# Designing a minibinder against a Bacillota recombinase

The target was a recombinase from Bacillota, possibly a single domain of the protein. The site was a largely helical surface with an adjoining loop, mixing hydrophobic, polar and charged side chains.

Target sequence: MERITEKDSSGRWSIPSEQNEAAAARLAAFENAYERLIARQSEIAAKMEALKAQGKQKTAQFRELFGEKLMNQNTLALWETYGVR

Starting binder, 94 residues: SEEEEEEEEDLREFIRLILRFIIEMFFAMLRIIIRLYREQREEAAGKDEEAREEIRNQFRQKLQRAFRNYIRQIKELREEVLDAVEEEAEEKKQ

Structure prediction before any mutation:
């Protein structure tokens, strides 16, 4: 993926005017991916609570959801480390 | 009984999965730390001292965030294990 943003001599980031549409599309793609990930984490939490309420914490279904939750947490943590969120 | 043995095996499998995740997260954190160190060295090459100091400050901030995130995840894994063990103990009382 080629960089769109440029850094001036004062350290400010900017977008060349001819790249405004491409920059908006890329930012929207990142924001949509982030929102999907957050929504999935909420969905996983709800499914895990439902299984707990049914006494099904030890099932393969619960373990698969828990594994996915942890993997998604790692993705979010990486973005936080680099300051993206 | 066979049913009790199966439930104990399921709990052991859950604990093994959590332990595997802890180990994988530890090595993932190590890879991130090594990458951050390499990135700061590459960025600092050829820079004056003022620029190098700012690069070191950014590196330290990234390390702090990575470490805090790792500790937060470990605490969550610990709580899930404790919750599963407590649930198993309460079921056996009934």
């Amino acid at each position: 993926m080629e960089r769109i943003t440029e850094k001036d001599s004062s350290g400010r980031w900017s977008i060349p005017s001819e790249q405004n549409e491409a920059a908006a599309a890329r930012l929207a793609a990142f924001e949509n991916a982030y929102e999907r990930l957050i929504a999935r984490q909420s969905e996983i939490a709800a499914k895990m609570e439902a299984l707990k309420a049914q006494g099904k914490q030890k099932t393969a279904q619960f373990r698969e959801l828990f594994g996915e939750k942890l993997m998604n947490q790692n993705t979010l943590a990486l973005w936080e480390t680099y300051g993206v969120r | 009984s066979e049913e009790e043995e199966e439930e104990e095996e399921d709990l052991r499998e859950f604990i093994r999965l959590i332990l595997r995740f802890i180990i994988e997260m530890f090595f993932a954190m190590l890879r991130i730390i090594i990458r951050l160190y390499r990135e700061q060295r590459e960025e600092a090459a050829g820079k004056d001292e003022e620029a190098r100091e700012e690069i070191r400050n950014q590196f330290r901030q990234k390390l702090q965030r990575a470490f805090r995130n790792y500790i937060r995840q470990i605490k969550e894994l610990r709580e899930e294990v404790l919750d599963a063990v407590e649930e198993e103990a309460e079921e056996k009382k009934q």

All structures and binding effects here were computed, and none was tested experimentally. The starting design, which had no reliable modeled pose, served as the first best design so far. Changes always refer to binder residues.

## 1. N69Q

As for N69Q, the binder ended up with worse predicted binding. The change lengthened an amide side chain on helix 3. Neither version docked convincingly, so contacts could not explain the decline. It was dropped.

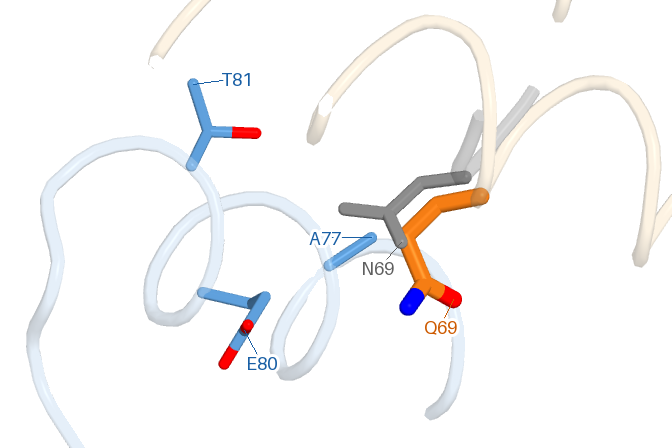
N69Q near target A77, E80 and T81, with the old side chain gray, the new one orange and target residues blue. Throughout, dashed lines are the polar contacts of just the one model drawn; some don't hold up in repeat predictions, and the text doesn't count them.

## 2. K62R + N69L + E76Q + E80V

With K62R + N69L + E76Q + E80V, predicted binding deteriorated relative to the starting design. These helix 3 changes removed acidic groups and added hydrophobic surface, but the pose stayed too uncertain to interpret. The starting design remained in place.

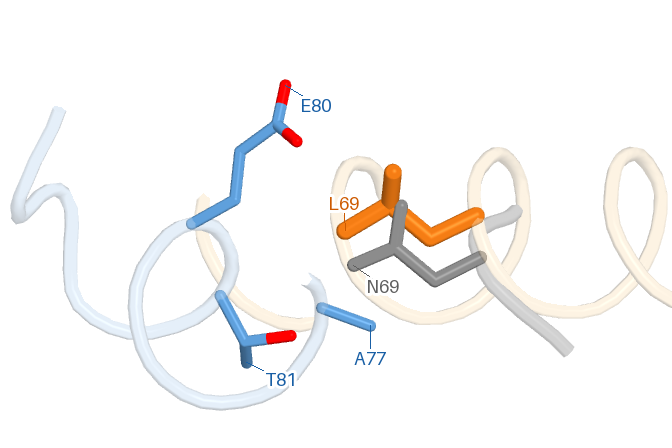
N69L near target A77, E80 and T81.

## 3. L17F + R65I + E88R

For the L17F + R65I + E88R variant, predicted affinity improved. A credible pose appeared, with binder F17 on helix 2 resting against target R63 and binder I65 on helix 3 against target E80 and T81. Binder R88 had no consistent partner. The new hydrophobic side chains may have helped seat the helices, though no change was isolated. All were carried forward.

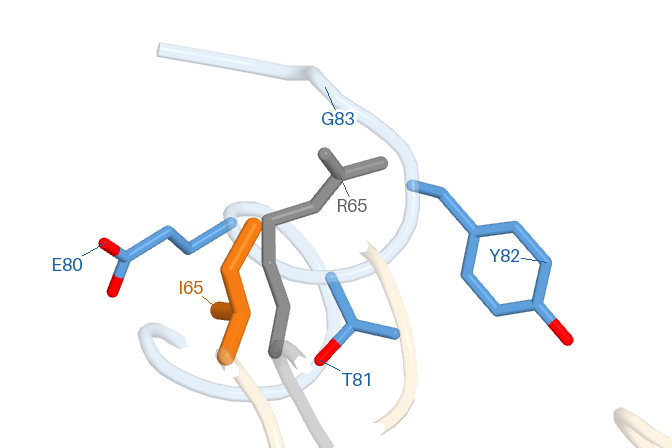
R65I near target E80, T81, Y82 and G83.

## 4. K62E + Q73E + E76Q

In terms of predicted binding, K62E + Q73E + E76Q was a large setback from the best design so far. The pose became unreliable. Previously, binder K62 had touched target T81, binder Q73 had hydrogen-bonded to target Q73, N74 and the L70 backbone, and binder E76 had bonded to target Q73. Disturbing this polar network was a plausible cause, and the set was discarded.

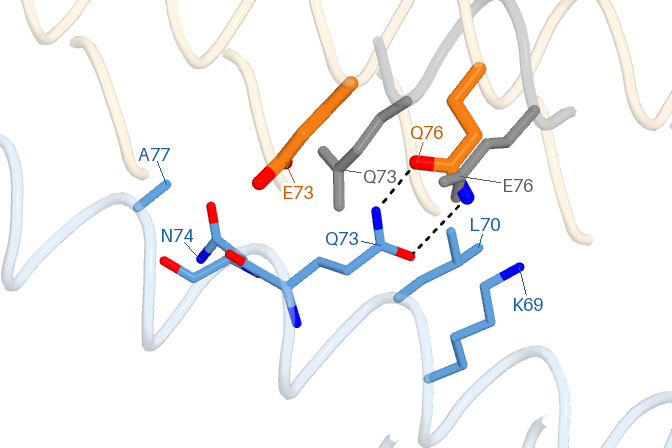
Q73E and E76Q near target K69, L70, Q73, N74 and A77.

## 5. F21W

F21W against the best design so far gave the variant the predicted advantage. On helix 2, the phenylalanine had lain against target G67 and L70, whereas the larger indole covered L70 and M71, probably a better fit to this hydrophobic patch.

Binder I22, M25 and M29 gained contact with target L70, N74 and A77, respectively, while binder F17, I18 and L36 left target R63, F66 and T81. W21 was kept.

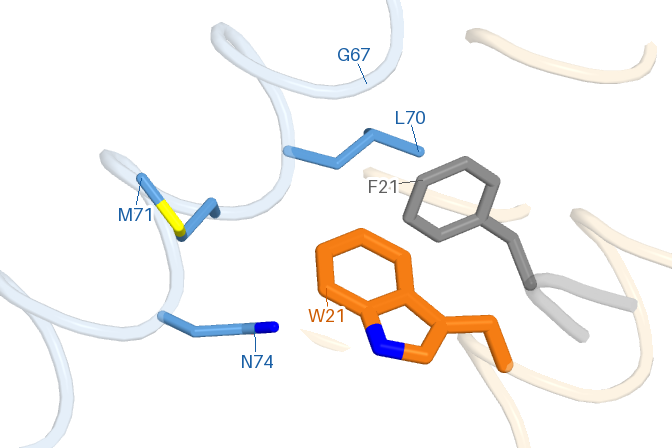
F21W near target G67, L70, M71 and N74.

## 6. E76D

As for E76D, the binder was predicted to bind better. The shorter acid on helix 3 preserved the salt bridge to target K69 and the hydrogen bond to target Q73, and also settled against target F66. That closer fit apparently outweighed the loss of contact between binder M25 and target N74. D76 was kept.

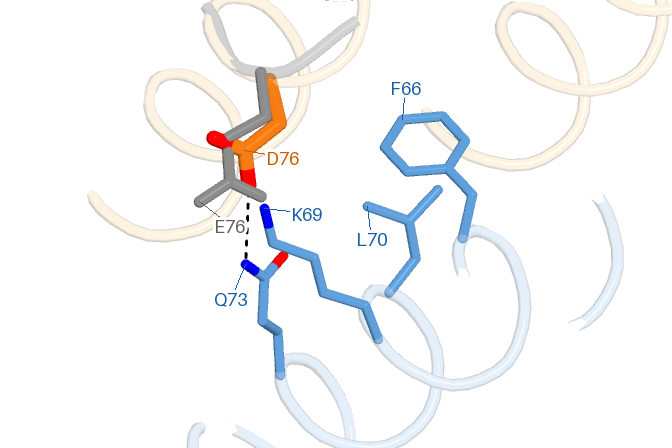
E76D near target F66, K69, L70 and Q73.

## 7. A84Q

With A84Q, predicted binding was essentially unchanged. The alanine on helix 3 had only grazed target loop residue Q57, and glutamine reached it more fully. The added contact brought no clear benefit, and the change was not adopted.

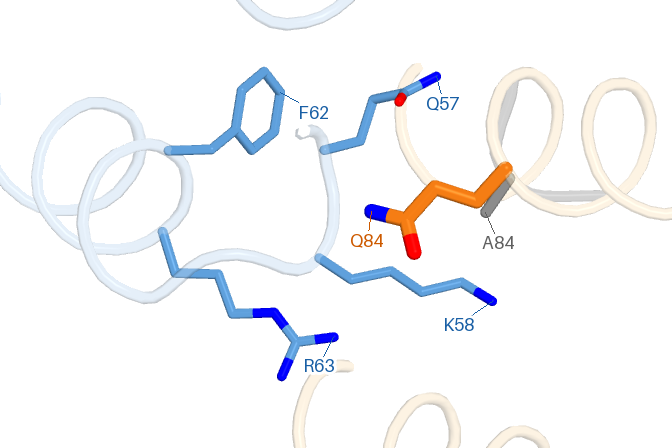
A84Q near target Q57, K58, F62 and R63.

## 8. L11Y

For the L11Y variant, computed affinity held steady. This helix 2 position went from brushing target R63 to brushing target K58. Binder E13 gained a salt bridge to target R63, binder D10 and E7 lost theirs to target R63 and K58, and binder F14 moved from target R63 to K58. The exchanges seemed to cancel, and L11 stayed.

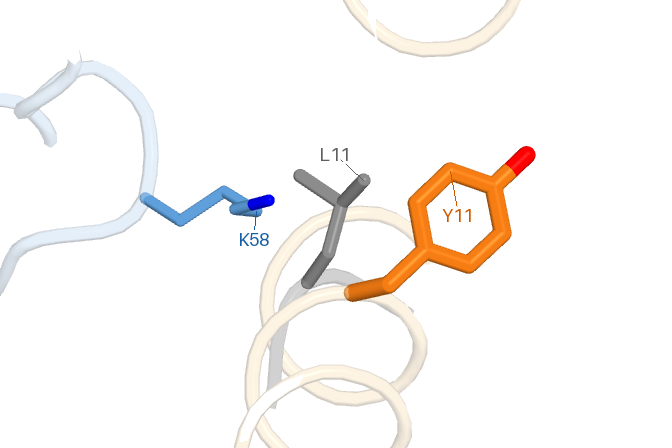
L11Y near target K58, with the old binder overlaid on the new pose.

## 9. D10F + L11N + M25A + E80K

In terms of modeled binding, D10F + L11N + M25A + E80K fell far behind, and no dependable pose remained. Binder L11 and M25 had been marginal contacts, but binder loop residue D10 had paired with target R63. Binder E80 on helix 3 had paired with target K52 and rested against target F62 and F66. Removing both acids, and placing a lysine opposite target K52, probably spoiled the charge match. The set was dropped.

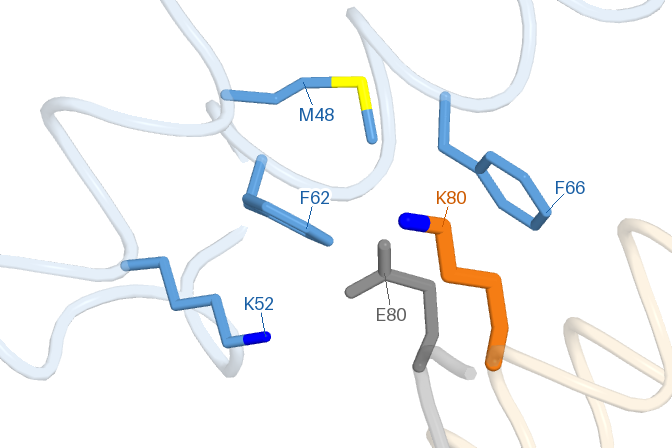
E80K near target M48, K52, F62 and F66.

## 10. L36S

L36S against the best design so far came out ahead in predicted binding. The leucine on helix 2 had touched target Y82, while serine made no lasting contact. Binder I65 regained contact with target T81, so removing bulk may have let helix 3 settle, although the contacts did not establish this. S36 was kept.

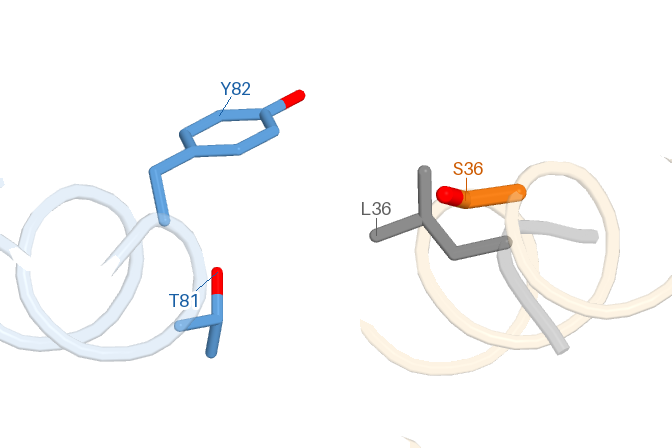
L36S near target T81 and Y82.

## 11. E7D + R72K + Q73H

As for E7D + R72K + Q73H, the binder ended up with far worse predicted binding. Binder D7 on helix 1 retained the salt bridge to target K58, and binder K72 still touched target Q73. Binder H73 kept the hydrogen bonds to target Q73 and the L70 backbone but lost the one to N74, perhaps because a rigid ring could not match glutamine's reach.

Despite some new helix 2 packing, binder W21 left target L70, binder E80 left target F62, and binder D10 lost its salt bridge to target R63. No single change could be blamed, and none was kept.

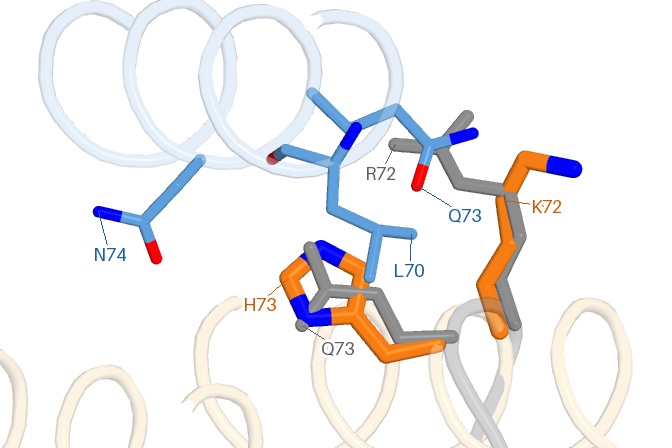
Q73H and R72K near target L70, Q73 and N74.

## 12. K62R

With K62R, predicted binding stayed about level. Arginine on helix 3 kept the lysine's contact with target T81 and added a hydrogen bond to its backbone. Either long, basic side chain seemed adequate, and K62 stayed.

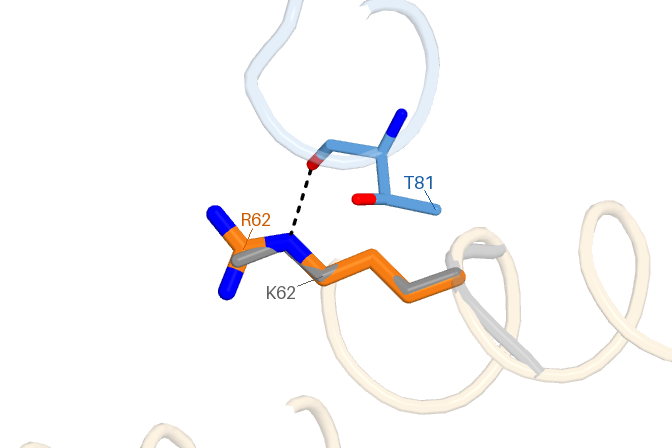
K62R near target T81.

## 13. Y70F

For the Y70F variant, predicted affinity held steady. Neither ring at this helix 3 position consistently reached the target, which probably made the hydroxyl irrelevant to binding. Y70 stayed.

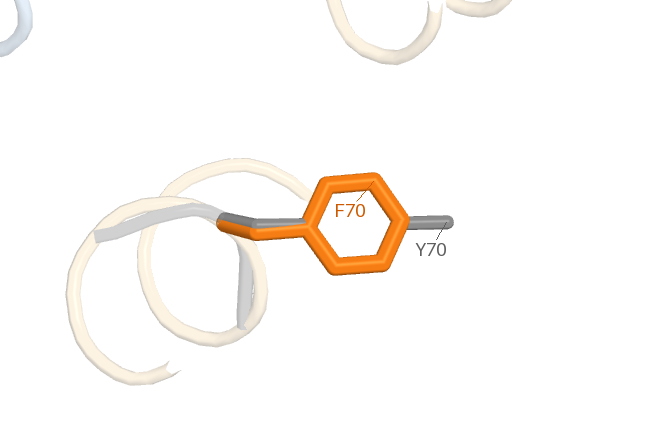
Y70F, with no target residue close enough to draw.

## 14. I65L

In terms of predicted binding, I65L was a large loss. Isoleucine had nestled against target A77, E80 and T81, but leucine touched only E80. Since the two are isomers, the result suggested that isoleucine's branch near the backbone suited this surface.

Binder I18 and I33 gained contact with target F66 and T81, and binder R88 moved away from the like-charged target K58, but these shifts did not compensate. I65 stayed.

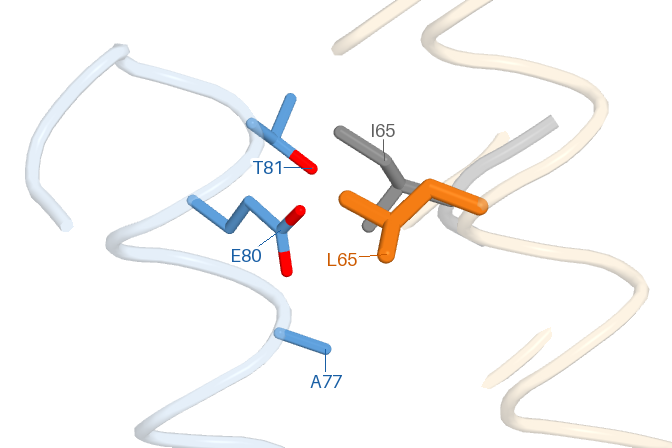
I65L near target A77, E80 and T81.

## 15. R12P + F17Q + A84Q + E87F

R12P + F17Q + A84Q + E87F against the best design so far gave the variant the predicted advantage. Binder F87 on helix 3 lay across target G55, Q57 and K58, where glutamate had only skimmed Q57. Binder Q84 hydrogen-bonded to the target Q57 backbone. Binder Q17 bonded to target R63, which F17 had no longer reached.

Position 12 made no steady contact either way, but proline may have reshaped the preceding binder loop. There, E8 formed a salt bridge and E9 a backbone hydrogen bond with target K58. The salt bridges of binder E7 and D10 disappeared, as did binder E80's contact with target F62. A84Q alone had been neutral earlier, so the gain probably needed other members of the set. All were carried forward.

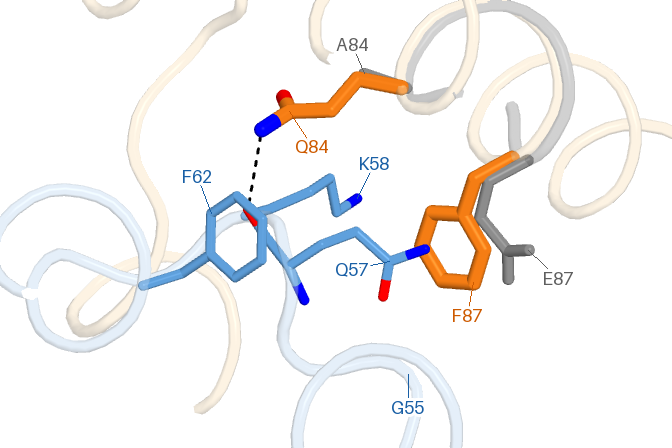
E87F and A84Q near target G55, Q57, K58 and F62.

## 16. D10A + Q61R + N69H

As for D10A + Q61R + N69H, the binder was predicted to bind far worse. Binder A10 and R61 made only glancing contacts. Binder H69 still touched target A77 but lacked the asparagine's hydrogen bond to target N74, although binder M25 now touched that residue. Binder E9 also lost its backbone bond to target K58 and its salt bridge to target R63. Either region could have caused the decline, and the set was discarded.

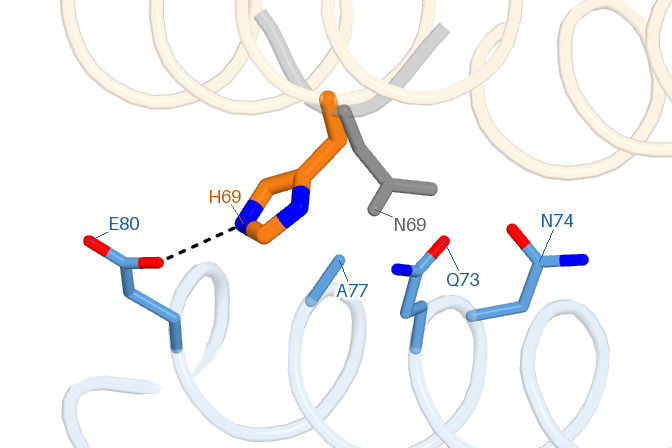
N69H near target Q73, N74, A77 and E80.

## 17. F14L

With F14L, predicted binding deteriorated. The phenylalanine on helix 2 had spanned target F62, R63 and F66, while leucine reached only R63. Binder Q17 and I18 also lost hold of target R63, suggesting that the aromatic ring both covered the patch and positioned its neighbors. F14 stayed.

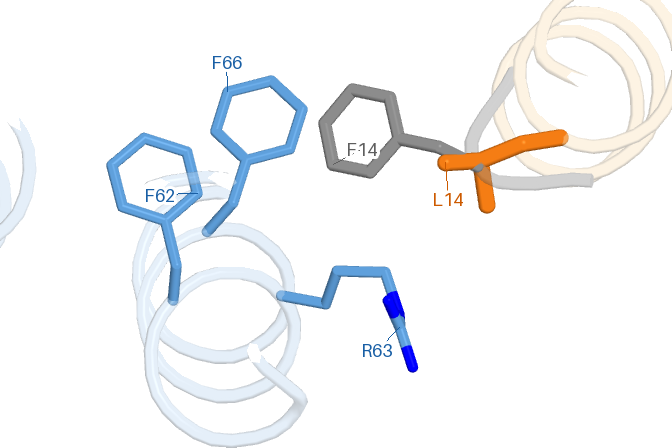
F14L near target F62, R63 and F66.

## The final design

The best design overall came from step 15, with a confidently modeled interface and far better predicted binding than the start. It carried R12P + L17Q + F21W + L36S + R65I + E76D + A84Q + E87F + E88R.

Final sequence: SEEEEEEEEDLPEFIRQILRWIIEMFFAMLRIIIRSYREQREEAAGKDEEAREEIRNQFRQKLQIAFRNYIRQIKDLREEVLDQVEFRAEEKKQ

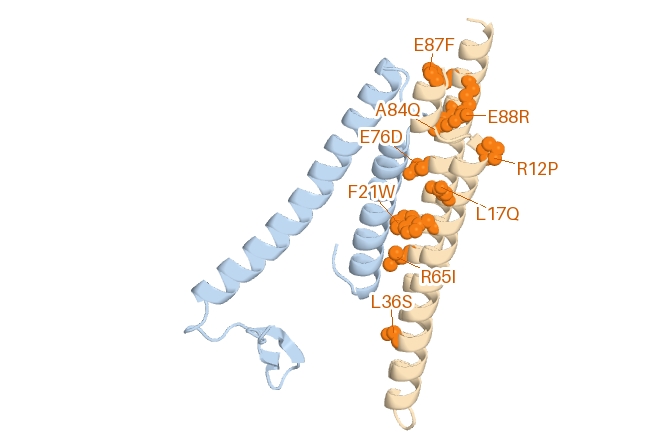
The final complex, with the target pale blue, the binder pale orange and side chains differing from the start as orange spheres.

## What the predictions favored

The predictions favored closely fitted hydrophobic groups along the target's helical surface: binder F14 over target F62 and F66, binder W21 over target L70 and M71, and binder I65 against target A77, E80 and T81. Single changes supported each choice, and also favored a short acid at binder position 76, facing target K69, and serine over leucine at binder position 36.

Support for the remaining polar and loop contacts came from combined changes and the final model. Binder N69 and Q73 offered amides to target N74. Binder E8, E9 and E80 offered acids to target K58, R63 and K52, respectively, and binder Q17 also bonded to target R63. Binder Q84 and F87 met the target loop with an amide and an aromatic ring.

The changes to avoid were leucine at binder positions 14 or 65 and, less certainly, replacing the binder's amides at 69 and 73 or reversing its charge at 80. An added contact alone, as with K62R or A84Q, did not ensure better predicted binding.